A helix studded with alanines offers a binder little to grip: its methyl groups must be covered closely, while any polar neighbor that loses its water needs a new partner. This is the problem on UPF0102 protein SAMN02745217_01153, where a nanobody faces such a helix and the adjoining strands and loops. All structures and outcomes here come from comparing computed models, and none is measured.

Target sequence: MYNKRAVGSEKEQMAAAYLTAAGYRILAANFFTRSGEVDLIAREEEALVFIEVKYRKDLQSGSPLEAIDSKKIRNICKAARYYMYINHIPEDTPCRFDVIGIVGEEVTLIRNAFDAQY

Starting nanobody: EVQLVESGGGLVQPGRSLTLSCAASGFTVSTNPVGWYRQAPGKQRELVAAILGSNKAYADSVKGRFTISRDNAKNSIYLQMNSLRPEDTALYYCARIDFRVLPPDIVWGQGTQVTVSS

Numbering runs sequentially along each chain, following no antibody scheme. Each step mutates the reference, the best nanobody so far, which is initially the starting one.

The first step is R100Y in CDR3, where the arginine only grazes target A6, V7, G8 and Q13. In this variant, predicted recognition of the target is poorer. No reliable pose emerges, so contacts cannot explain why.

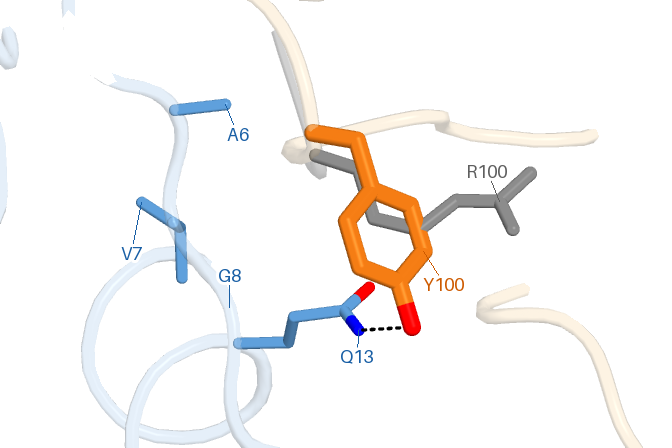
R100Y is shown with the old side chain gray, the new one orange, and target A6, V7, G8 and Q13 blue. Here and below, any dashes link polar atoms that lie close in one sampled model; the discussion ignores those that don't recur across predictions.

N55R/A57M changes CDR2, where N55 rests on target M14 and hydrogen-bonds to the backbone of target E105, and A57 meets target Y18. This variant is expected to bind far less tightly than the reference. Its placement is uncertain, though two longer side chains might crowd the helix.

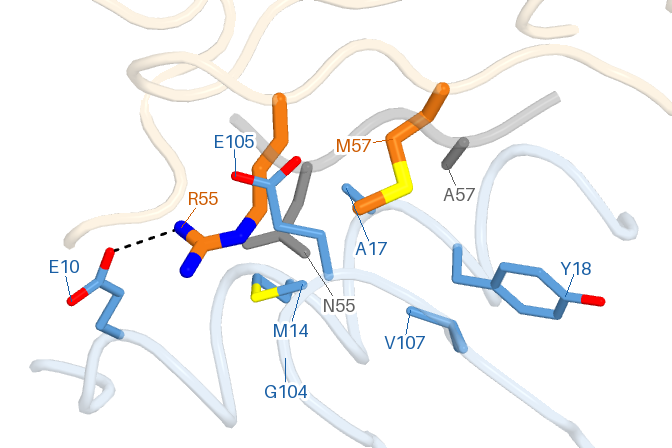
N55R/A57M appears with target E10, M14, A17, Y18, G104, E105 and V107.

S54R/R100K replaces a CDR2 serine hydrogen-bonded to target E105, along with the lightly engaged R100. The computed effect on binding is a reduction. Without a dependable pose the cause stays open, but placing a positive charge near a glutamate evidently guarantees nothing.

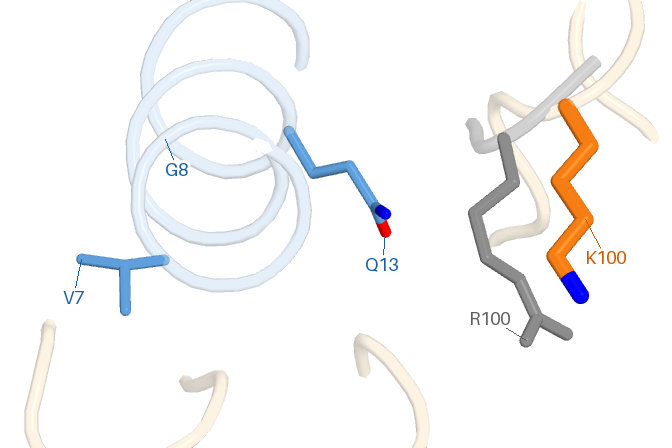
R100K appears with target V7, G8 and Q13.

A50T/P103L alters a CDR2 alanine that brushes target A17 and a CDR3 proline lying against target Y2. Modelled affinity declines sharply. The variant cannot be placed reliably; crowding at position 50 and loss of proline's rigidity are both possible causes.

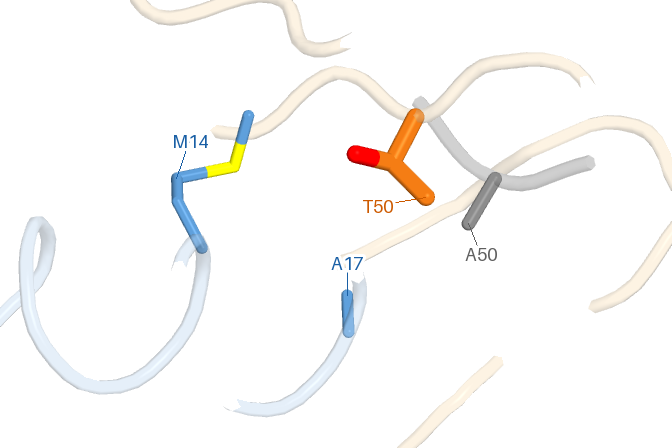
A50T appears with target M14 and A17.

S54N/N55F replaces both CDR2 residues that hydrogen-bond to target E105. The pair outperforms the reference in prediction and is carried forward. N54 hardly reaches that glutamate, but F55 lies against target M14, Y18 and V107, and L102 gains target A29. Contacts from binder L52 to target E10, and from binder A57 and K63 to target Y18, disappear. Burying a ring among hydrophobic side chains plausibly outweighs these losses, although neither mutation is tested alone.

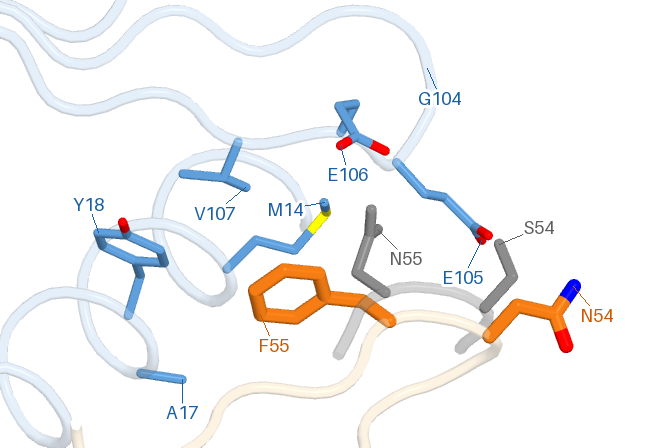
S54N/N55F appears with target M14, A17, Y18, G104, E105, E106 and V107.

L52F/F99I changes a CDR2 leucine on target Q13 and M14, and a CDR3 phenylalanine on target Q13, A16 and A17. Predicted recognition is far poorer. F52 adds target E10, I99 misses target A17, and the pose shifts, taking F55 off target Y18 and V107. Shape seems to matter even when hydrophobic character is kept.

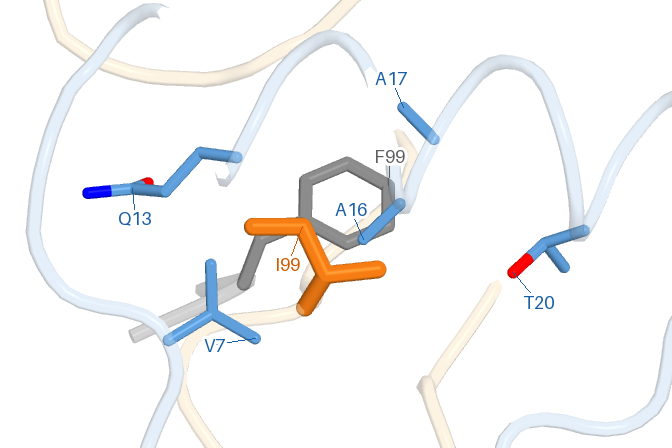
F99I appears with target V7, Q13, A16, A17 and T20.

F55R/V101G replaces the ring on target M14, Y18 and V107, and a CDR3 valine against target K4. The variant is expected to bind much less tightly than the reference. No trustworthy pose results; a charge on a hydrophobic patch or a floppier CDR3 could be responsible.

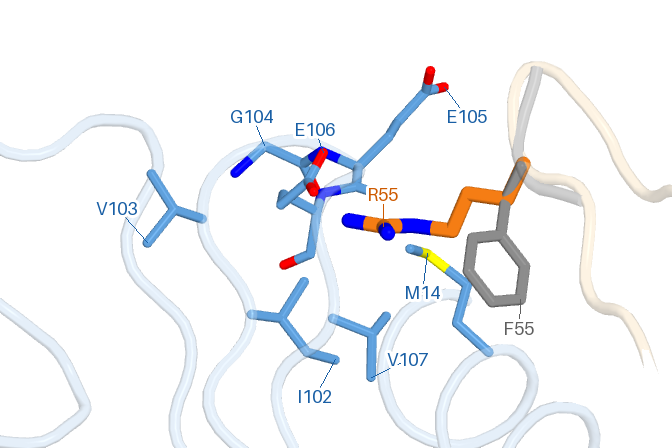
F55R, laid onto the earlier design's pose, appears with target M14, I102, V103, G104, E105, E106 and V107.

P33Q/N54R alters a CDR1 proline skimming target Q13 and the asparagine skimming target E105. The predicted effect is weaker binding. Q33 hydrogen-bonds to the backbone of target Q13 and R54 brushes target E10, but in the shifted pose F55 leaves target Y18 and V107. The new bond probably fails to repay that lost packing.

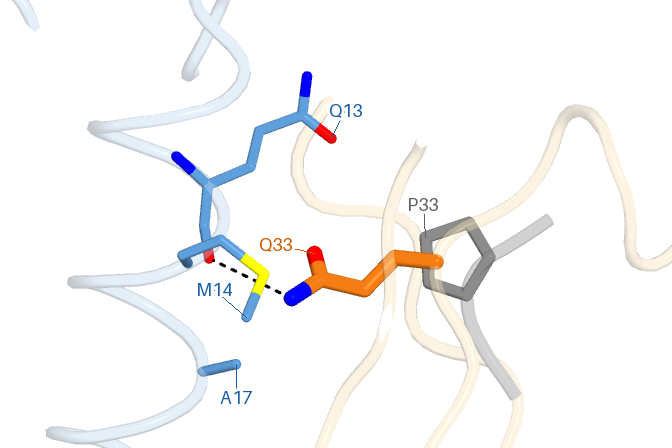
P33Q appears with target Q13, M14 and A17.

N54S/V101R restores serine beside target E105 and replaces the valine on target K4. Computed affinity is on par with the reference, which stays. S54 regains its hydrogen bond, while R101 finds no lasting partner. This tolerance of serine suggests that F55 drives the earlier gain.

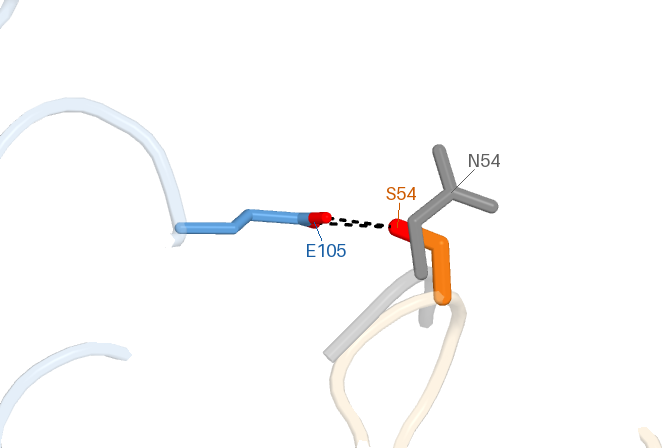
N54S appears with target E105.

N54K/R100D changes two light contacts, N54 with target E105 and R100 with target R5, A6, V7 and Q13. The pair is predicted to underperform the reference. Both new residues remain marginal and L102 adds target L27, so the contacts do not explain the decline.

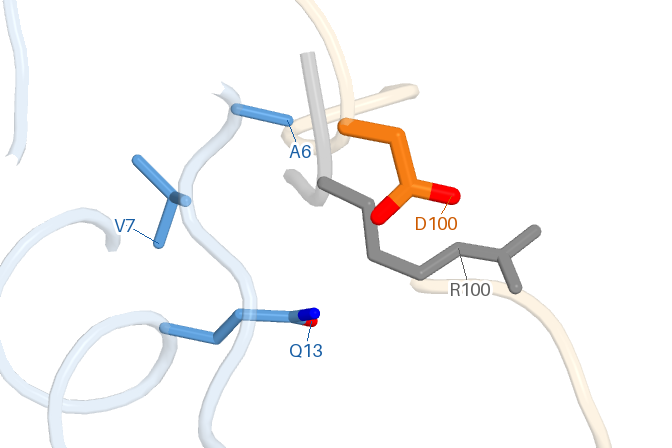
R100D appears with target A6, V7 and Q13.

P33L replaces the CDR1 proline that just reaches target Q13. Predicted recognition is better, and this variant becomes the reference. L33 settles on target A17, as does F55, while A57 regains target Y18 and the N54 backbone bonds to target E105. Leucine probably helps by covering an alanine methyl group beyond proline's reach.

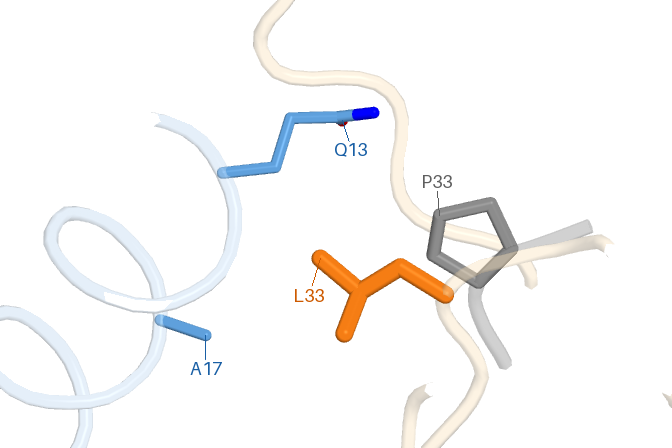
P33L appears with target Q13 and A17.

L52Y/V101T alters the leucine now against target E10 and the valine now grazing target N3 and A6. The variant is expected to bind about as tightly as the reference and is not kept. Y52 retains target E10, and T101 has no steady partner. Binder D98 gains a hydrogen bond to target Q13 while F99 loses its hold on target V7, perhaps an even trade.

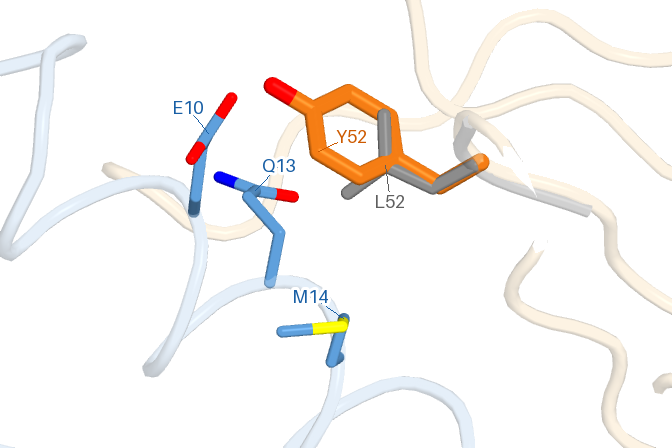
L52Y appears with target E10, Q13 and M14.

G53S adds a side chain to a CDR2 glycine that scarcely meets target E105. The modelled effect on binding is neutral, and the reference stands. Serine hydrogen-bonds to the glutamate, probably only replacing a bond to water.

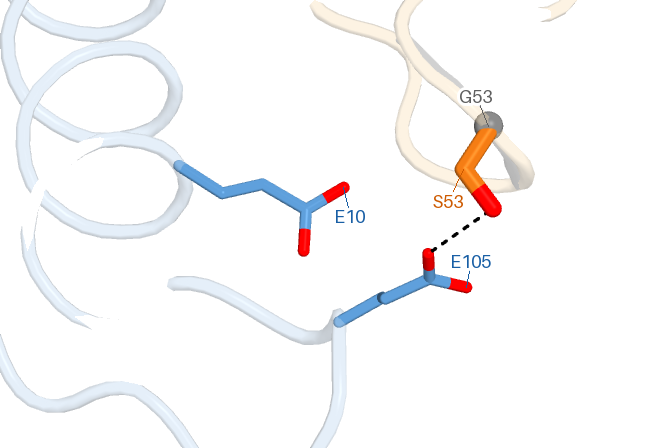
G53S appears with target E10 and E105.

N54G removes a side chain that now nestles against target E105 and hydrogen-bonds to it. Predicted affinity is level with the reference, so N54 stays. Glycine keeps the backbone hydrogen bond, suggesting that the side chain contributes little.

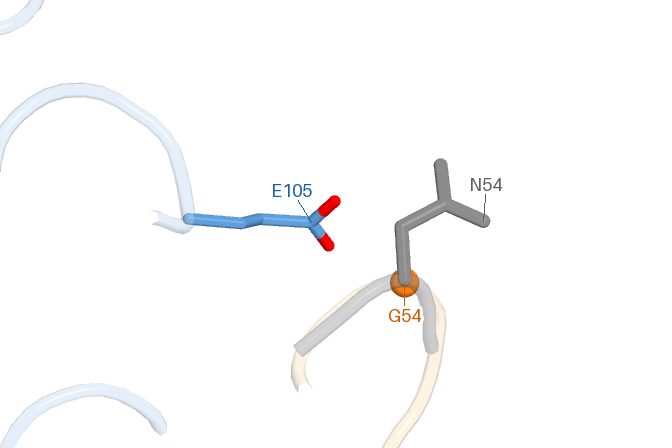
N54G appears with target E105.

A50I/F55I changes the alanine near target A17 and the ring spanning target M14, A17, Y18 and V107. In prediction, the pair falls far behind the reference. The pose moves: both isoleucines meet target M14, I55 also reaches target E10, and L33 leaves target A17. Bulk at position 50, shorter reach at 55, or both may be responsible.

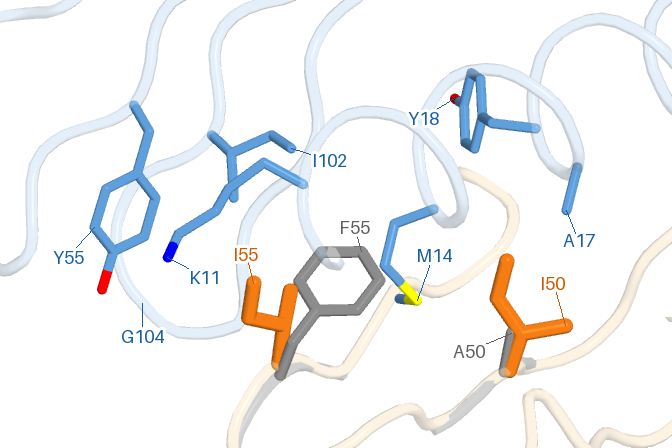
A50I/F55I, with the old binder laid onto the new pose, appears with target K11, M14, A17, Y18, Y55, I102 and G104.

L102I alters a CDR3 leucine that covers target I26, A28 and A29 and bonds through its backbone to target N3. Predicted recognition is intact, and the reference is unchanged. Isoleucine lacks that bond but covers the same strand, adding target L27, so either hydrophobic shape seems to serve.

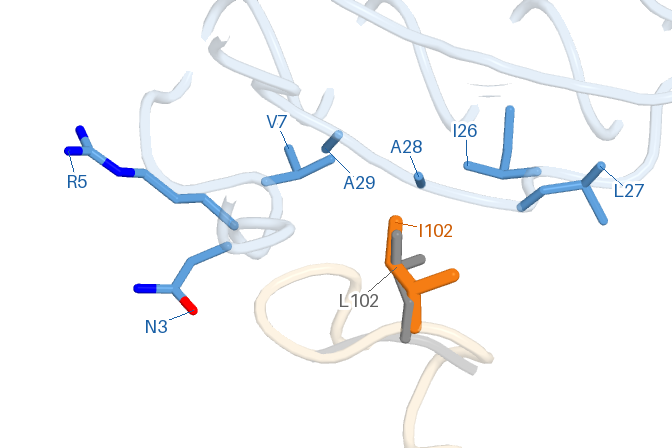
L102I appears with target N3, R5, V7, I26, L27, A28 and A29.

A59L/F99S changes a CDR2 alanine brushing target A21 and the phenylalanine that lies on target V7, A16 and A17, with a backbone bond to that valine. The variant is expected to bind far less tightly. L59 has no stable contact, S99 only skims the site, and the pose shifts. Loss of the ring is the likelier cause.

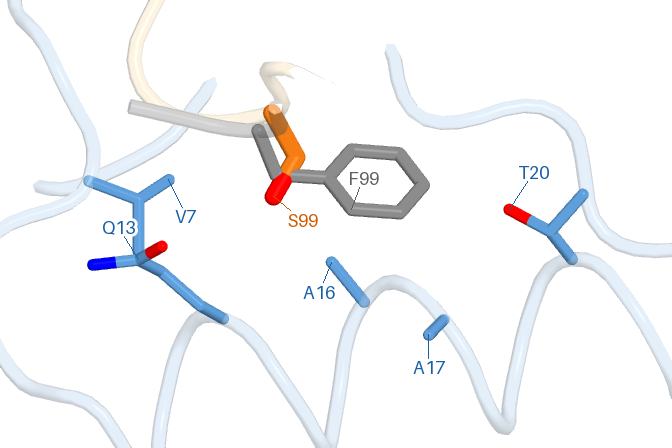
F99S appears with target V7, Q13, A16, A17 and T20.

F99G removes the same ring from target V7, A16 and A17, with no accompanying mutation. The computed effect is a large reduction in binding. Glycine merely grazes target Q13 and A16, and as the pose shifts, L47 loses target T20 and F55 loses target A17. F99 thus appears to position much of the interface.

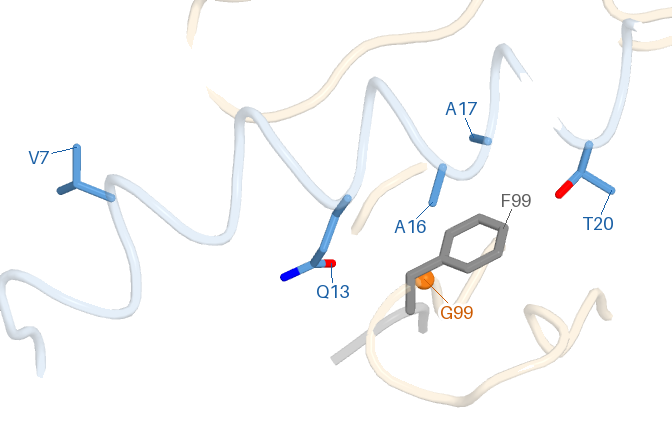
F99G appears with target V7, Q13, A16, A17 and T20.

L33P/R100Y replaces the leucine on target A17 and the arginine near target A6, V7 and Q13. Modelled affinity declines steeply. Y100 hydrogen-bonds to target Q13 and the target V7 backbone, but P33 has no steady contact, F55 loses target A17 and A57 loses target Y18. Both residues are separately disfavored in earlier comparisons, so both may contribute.

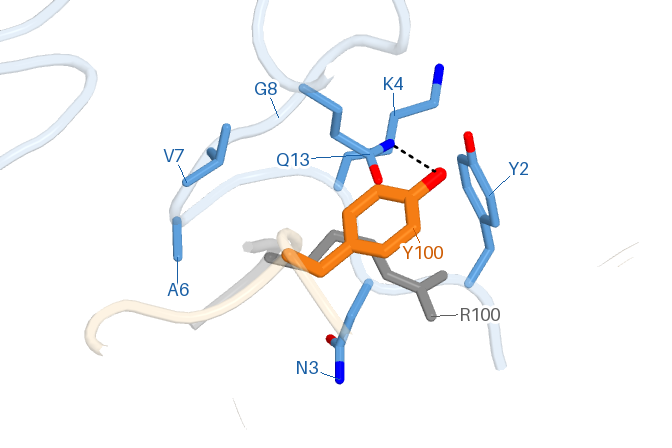
R100Y appears with target Y2, N3, K4, A6, V7, G8 and Q13.

The best design overall carries P33L/S54N/N55F. It is predicted to bind far better than the start, with moderate confidence in its modelled interface.

Final nanobody: EVQLVESGGGLVQPGRSLTLSCAASGFTVSTNLVGWYRQAPGKQRELVAAILGNFKAYADSVKGRFTISRDNAKNSIYLQMNSLRPEDTALYYCARIDFRVLPPDIVWGQGTQVTVSS

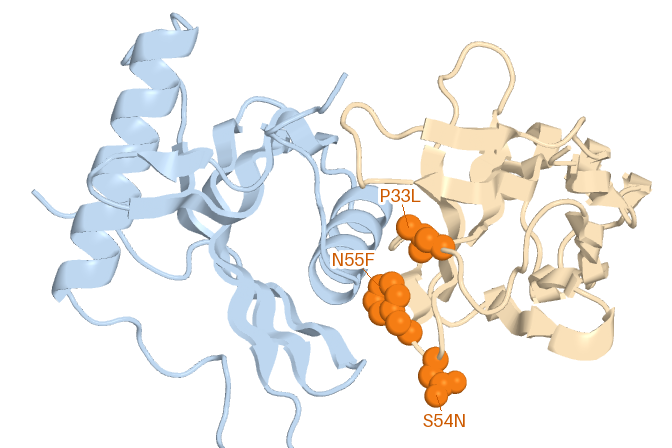
The final complex shows the target in pale blue and the binder in pale orange, with the P33L/S54N/N55F side chains as orange spheres.

The predictions favor hydrophobic cover of the target helix from all three CDRs: leucine at binder position 33 on target A17, phenylalanine at 55 across target M14, A17, Y18 and V107, and phenylalanine at 99 on target V7, A16 and A17. Leucine or isoleucine at 102 covers the neighboring strand, while framework L47 rests on target T20 and A21. Binder position 52 accepts leucine or tyrosine, and 53 and 54 accept small residues, whose side-chain hydrogen bonds to target E105 add little.

The predictions disfavor removing the ring at binder position 99, proline at 33 and tyrosine at 100. With less certainty, because the mutations come in pairs, they also argue against replacing F55, enlarging A50, long cationic side chains at 54, and lysine or aspartate at 100.